Mutating a nanobody against a PilZ domain-containing protein

Our target is a PilZ domain-containing protein from unclassified Xanthomonadaceae, possibly just one domain of it: MNSEYRKAPRRRLDFRLEVIDSMTESQVGEILDISATGLKIHSNRPLGIDALFQWRFLMPDTAQPEIVECGIQVIWANPADAGHYTMGVRFIQIGQEMRERLRHWCRQIPL

Our starting binder is this nanobody, numbered straight along its chain: QVQLQESGGGLVQAGGSLRLSCAASGNIFGSDYDGWYRQAPGKEREFVAAIIYGGRLSYADSVKGRFTISRDNAKNTVYLQMNSLKPEDTAVYYCASNLLRYWGQGTQVTVSS

Computed backbone of the complex, before any changes:
């Protein structure tokens, strides 16, 4: 299928957006970029590859602020500055409407 | 232990104004989301207004032009100025912060015809 072959468009944030762990209520880190399929984040917490978490973050489109609740799987993690990491995660559970809003919002910045 | 306390609710005639306050017991405002929700009887809680990342202000379409959210950092307080009130604005108003980590107990706003 064509859609499975193509990578979802990514959009880099020009503002800081936090991620909260919904199970522990702790801050996980900040989003660096988003797609309809996942996040790249910056964190001071080394999370294990393949680990599963329930996270939430503010939907970044400006139509109406809504909180995205999602399940994620850690796909990769790399050291950054001292004591910090960048990580890629994929959504394993996210509402269909929220995914479509992310996809639309990501496509708006071809610039 | 952080607590949020709303005040300023009450009964007002249509066309009137009220100002809600949300005082925090700690320095928690300035997150990605500090704001107000409301819930009318028999309805789901709905977004009203927020101060989001970068100090940007966001409002539900139903309140734009009538409501103004603001924050006083020295007082650890967020405000909702509500003008030109309509009976449809009748609800319990809740203050929330830190991506809905913290909630107040709510304050009743009733707008009579």
């Amino acid at each position: 299928m064509n859609s499975e072959y193509r990578k979802a468009p990514r959009r880099r944030l020009d503002f800081r957006l936090e991620v909260i762990d919904s199970m522990t209520e702790s801050q996980v880190g900040e989003i660096l970029d988003i797609s309809a399929t996942g996040l790249k984040i910056h964190s001071n917490r080394p999370l294990g590859i393949d680990a599963l978490f329930q996270w939430r973050f503010l939907m970044p489109d400006t139509a109406q602020p809504e909180i995205v609740e999602c399940g994620i799987q850690v796909i990769w993690a790399n050291p950054a500055d001292a004591g910090h990491y960048t990580m890629g995660v994929r959504f394993i559970q996210i509402g269909q409407e929220m995914r479509e809003r992310l996809r639309h919002w990501c496509r708006q910045i071809p610039l | 232990q952080v607590q949020l306390q709303e005040s300023g609710g009450g009964l007002v005639q249509a066309g009137g104004s009220l100002r809600l306050s949300c005082a925090a017991s700690g320095n928690i405002f300035g997150s990605d989301y500090d704001g107000w929700y409301r819930q009318a009887p028999g309805k789901e809680r709905e977004f009203v207004a927020a101060i989001i990342y970068g100090g940007r202000l966001s409002y539900a379409d139903s309140v734009k032009g009538r409501f103004t959210i603001s924050r006083d950092n020295a007082k650890n307080t967020v405000y909702l100025q509500m003008n030109s009130l309509k009976p449809e604005d009748t609800a319990v108003y809740y203050c929330a912060s830190n991506l809905l980590r913290y909630w107040g107990q709510g304050t009743q706003v009733t707008v009579s015809s």

The structures here are modelled, and every effect on binding is a prediction rather than a measurement.

We begin with Y53N, in the binder's CDR2, and this mutant is predicted to lose affinity for the target. An aromatic ring gives way to a short amide, but neither version can be placed reliably on the target, so we cannot point to a lost contact. The starting sequence remains our working design.

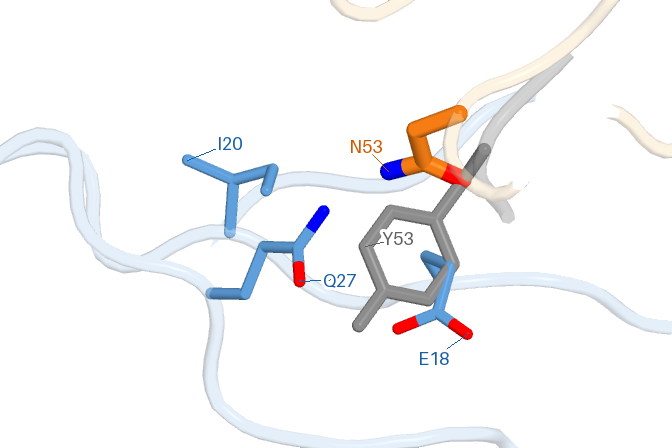
Y53N near target E18, I20 and Q27, with the old binder overlaid on the new pose, the old side chain gray, the new one orange and target residues blue. Throughout, dashed lines are the polar contacts of just the one model drawn; the text goes by what most predictions agree on, which may be fewer bonds.

The D32W mutant, in CDR1, is expected to associate less readily than the working design. We trade a small acid for the bulkiest aromatic side chain. With the binding geometry uncertain before and after, the cause is unclear, and we keep the aspartate.

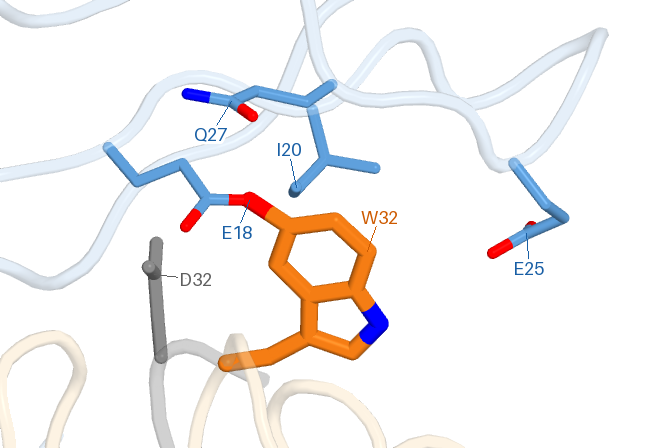
D32W beside target E18, I20, E25 and Q27, with the old binder overlaid on the new pose.

Following D32Y/L99E, the modelled complex is less stable. This pair removes a charge from CDR1 and replaces a hydrophobic residue in CDR3 with an acid. We have no dependable structure and cannot separate the two effects, so both mutations are set aside.

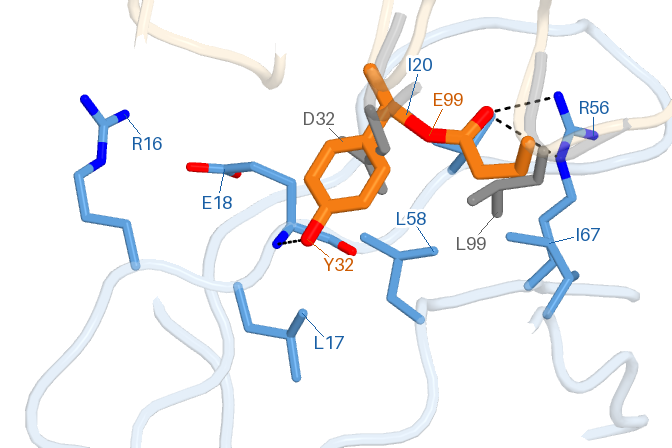
D32Y/L99E with target R16, L17, E18, I20, R56, L58 and I67, the old binder superimposed on the new pose.

Now take I52Y, in CDR2, which is predicted to lower affinity. A branched aliphatic side chain becomes a larger ring bearing a hydroxyl. Where the binder sits is still unresolved, so contacts offer no explanation. Isoleucine stays.

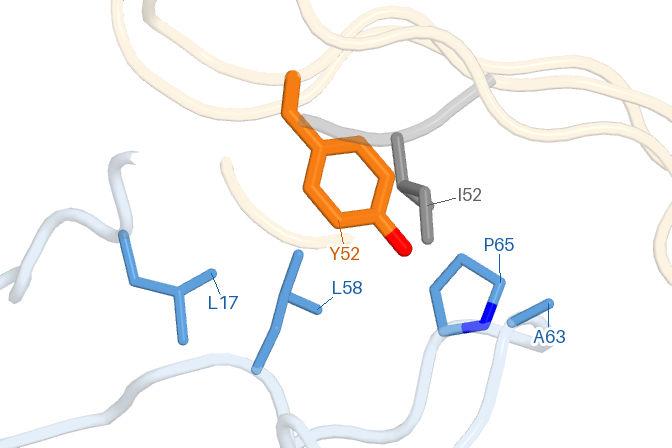
I52Y shown with target L17, L58, A63 and P65.

With D32E, the binder is expected to associate less readily than the working design. The charge is the same and the side chain is one methylene longer, which suggests that more than charge matters here, although we lack a trustworthy arrangement to check that against. We leave it behind.

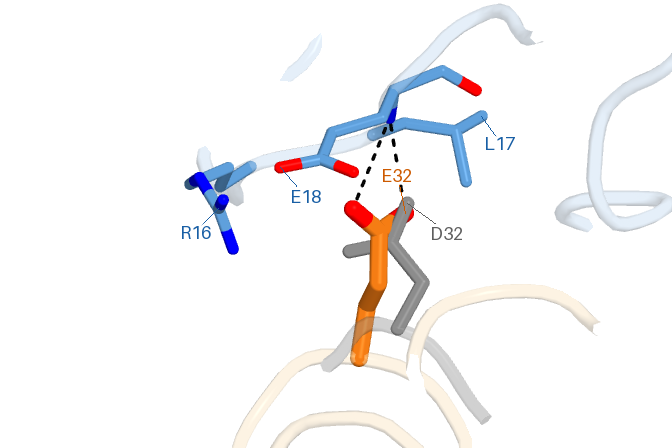
D32E alongside target R16, L17 and E18.

Following Y33F, in CDR1, the computed complex is more stable. All we remove is a hydroxyl, yet the binder now adopts a well-defined position, with F33 resting against target P65. Aromatic rings often pair well with proline, and the hydroxyl may have been awkward to bury there. That is an inference, since we have no reliable view of the tyrosine. Y33F becomes the working design.

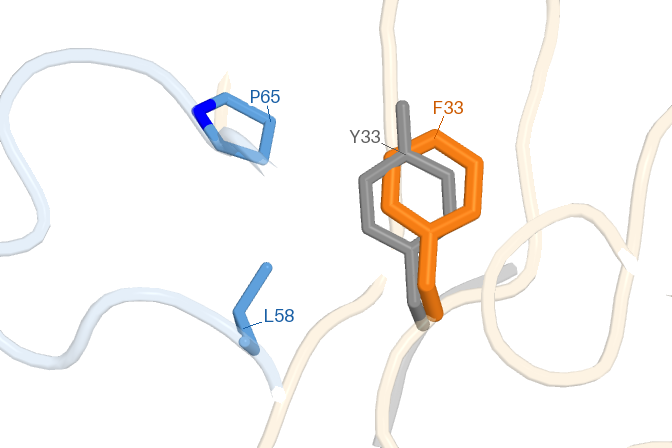
Y33F shown with target L58 and P65.

Next is D32R, predicted to lose a great deal of affinity. In the working design, binder D32 lies against target L17 and E18 and makes backbone hydrogen bonds with E18, despite their like charges. You might expect a positive residue to help, but with arginine the binder no longer has a clear placement. Perhaps so long a side chain cannot fit where the chains approach closely. We drop it.

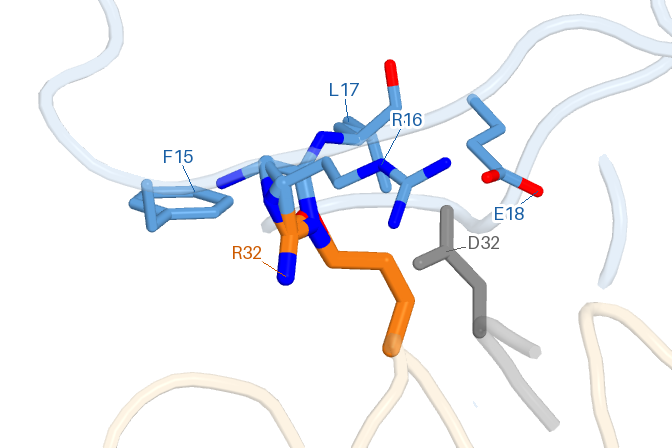
D32R near target F15, R16, L17 and E18.

The double mutant D32S/G54R is expected to associate more readily than the working design. Binder S32 keeps a backbone hydrogen bond to target E18 and makes another hydrogen bond to that residue, without the charge repulsion. In CDR2, G54 had no consistent partner, whereas R54 forms a salt bridge with target D14 and leans on F15. Binder S58 also gains a hydrogen bond to the backbone of target A63. Either mutation could be helping, and we carry them forward together.

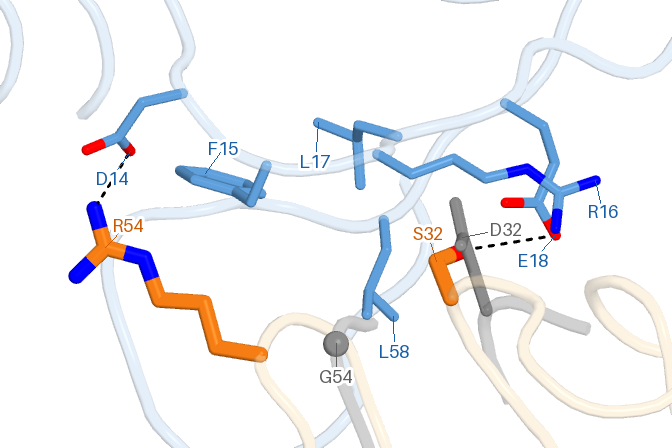
D32S/G54R among target D14, F15, R16, L17, E18 and L58.

Following F33G, the modelled complex is far less stable. The ring that covered target P65 is gone, and the binder's position becomes uncertain. Glycine also makes the loop more flexible, so both packing and shape may suffer. We hold on to F33.

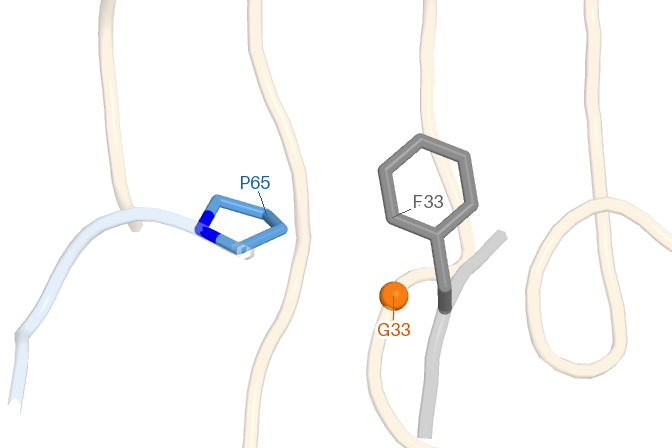
F33G beside target P65.

R56P/L99A, spanning CDR2 and CDR3, is predicted to cut affinity sharply. Binder R56 has no persistent target contact at this stage. Binder L99, however, nestles among target I20, R56, F57, L58 and I67, and makes a backbone hydrogen bond to the target's R56. The mutant has no convincing binding mode. Alanine may leave that patch underfilled, or proline may distort CDR2, and we keep neither.

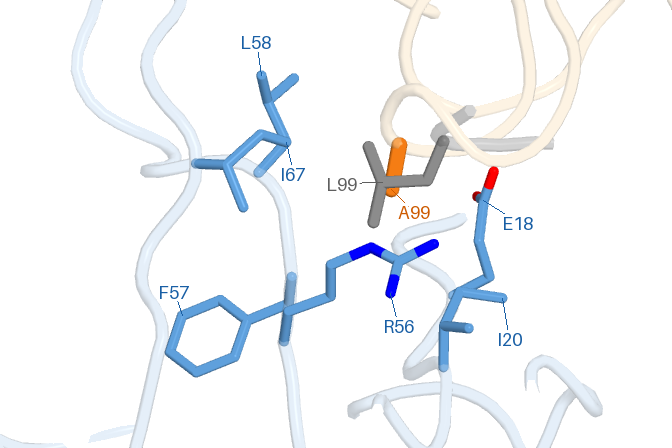
L99A with target E18, I20, R56, F57, L58 and I67.

The single mutant L99G is expected to associate less readily than the working design. Where leucine was well packed, glycine only grazes target E18, I20, R56 and I67. Binder R101 picks up contact with target I20, while binder I52 comes away from target L58. With only one residue changed, we have better grounds to infer that this patch favors hydrophobic bulk. Leucine stays.

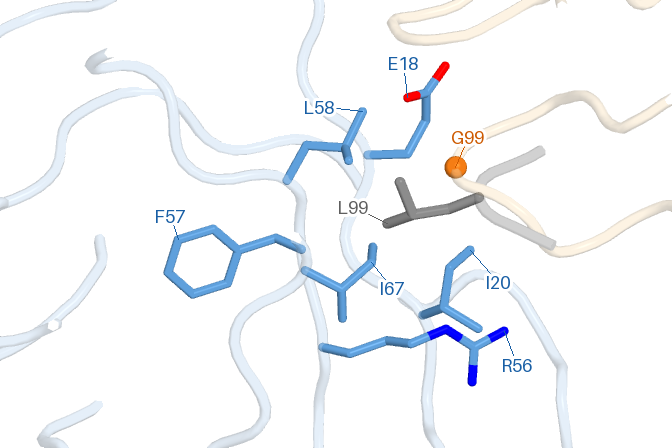
L99G near target E18, I20, R56, F57, L58 and I67.

Following S32G, the computed complex is much less stable. Serine was hydrogen bonded to target E18, and with glycine we can no longer locate the binder reliably. So being small and uncharged does not seem to be enough. The hydroxyl, the more restrained backbone or both probably matter, and we retain S32.

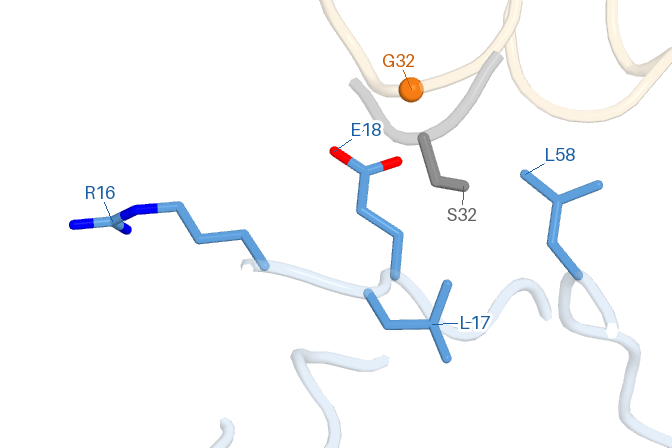
S32G alongside target R16, L17, E18 and L58.

Consider L99E/R101W, both in CDR3, for which we predict a large loss of affinity. Binder R101 ordinarily touches target E25 and S26 and hydrogen bonds to the E25 backbone. Here it becomes a rigid aromatic, while an acid replaces the leucine in the largely hydrophobic patch. No dependable arrangement emerges. Burying a charge could be costly, but either mutation may be responsible, and both are discarded.

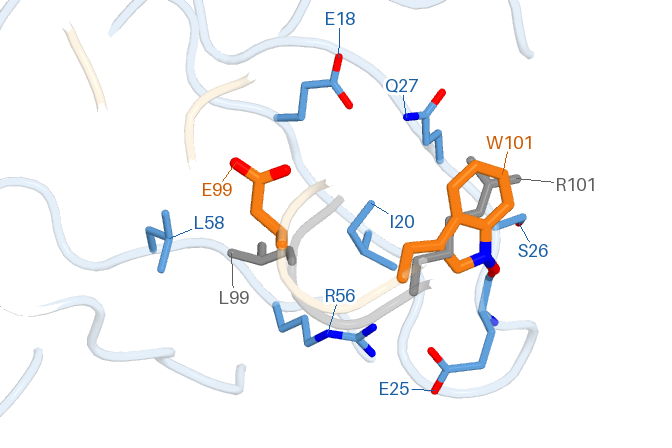
L99E/R101W among target E18, I20, E25, S26, Q27, R56 and L58.

The R101Y mutant is expected to associate far less readily than the working design. Tyrosine still lies against target E25, but the hydrogen bond to that backbone and the contact with target S26 disappear. A long, flexible, positively charged donor probably suits this loop, with its glutamate, better than a ring does. We keep R101.

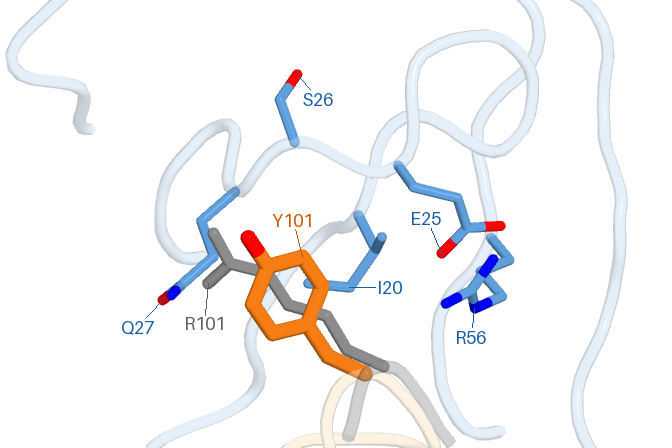
R101Y with target I20, E25, S26, Q27 and R56.

Following Y53Q, in CDR2, the modelled complex is more stable. Tyrosine contacted target F15, L58 and P60 and hydrogen bonded to the backbones of P60 and T62. Glutamine preserves the packing with F15 and L58 and bonds to the backbone of target M59 instead. Meanwhile binder R54 gains a salt bridge with target D61, though it also nears the positive target R11, and binder R56 now hydrogen bonds to the backbone of target T62.

The slimmer side chain may let its neighbors settle in. Asparagine, which we saw earlier, is also an amide, but it is shorter and was tried in a different background, so we cannot say that length alone separates them. Y53Q joins the working design.

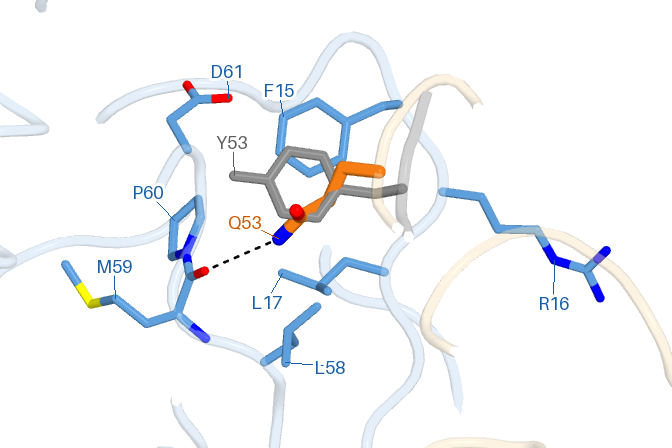
Y53Q among target F15, R16, L17, L58, M59, P60 and D61.

I28V, in CDR1, is predicted to gain affinity for the target. Neither isoleucine nor the slightly smaller valine makes a lasting contact with it, so the interface does not explain this result. An indirect effect on loop shape is possible. We carry V28 forward.

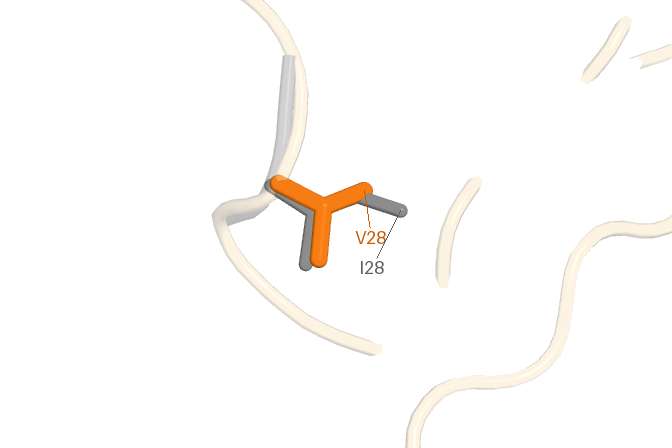
I28V, with no target residue near enough to be drawn.

The D34T mutant, also in CDR1, is expected to associate much less readily than the working design. Neither side chain consistently touches the target, yet binder S32 loses its packing against target L58, and binder N98 loses its hydrogen bonds to target E18 and Q27. The aspartate may therefore support the binding loops from within, in a way that neutral, branched threonine cannot. D34 stays.

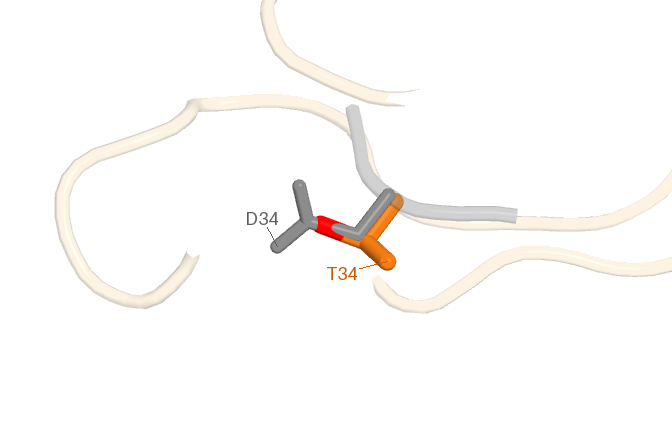
D34T, with no target residue within drawing range.

That leaves I28V/D32S/Y33F/Y53Q/G54R as our best design, with a confidently modelled interface and far better predicted binding than the start. Here is its sequence: QVQLQESGGGLVQAGGSLRLSCAASGNVFGSSFDGWYRQAPGKEREFVAAIIQRGRLSYADSVKGRFTISRDNAKNTVYLQMNSLKPEDTAVYYCASNLLRYWGQGTQVTVSS

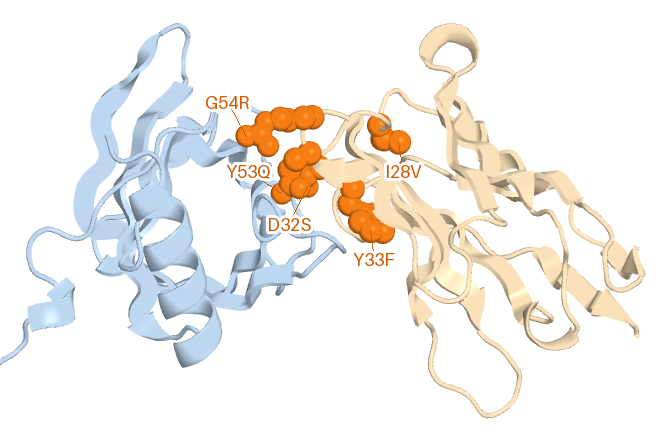
The whole final complex, with the target pale blue, the binder pale orange and the side chains that differ from the start as orange spheres.

So what does this target want from a binder? The predictions favor a hydrophobic center, with binder L99 against target I20, F57, L58 and I67, flanked by binder L100 on target I67 and binder I52 on target L58. They also favor phenylalanine at binder position 33, which shares target P65 with framework residue F47.

Around that center, the models favor well-placed polar groups. Target E18 is hydrogen bonded by binder S31, S32 and N98, and a small, neutral hydroxyl side chain appears to suit position 32. Glutamine at binder position 53 and arginine at 101 reach the target backbone at M59 and E25, respectively. Arginine at 54 pairs with target D14 and D61, although its benefit is never separated from that of D32S. Away from direct contact, the binder does better with valine at 28 and with aspartate kept at 34.

Finally, the predictions argue against long or bulky side chains at binder position 32, glycine at 32, 33 or 99, and an aromatic ring in place of R101. They also warn against assuming that a residue is free to change just because it does not touch the target.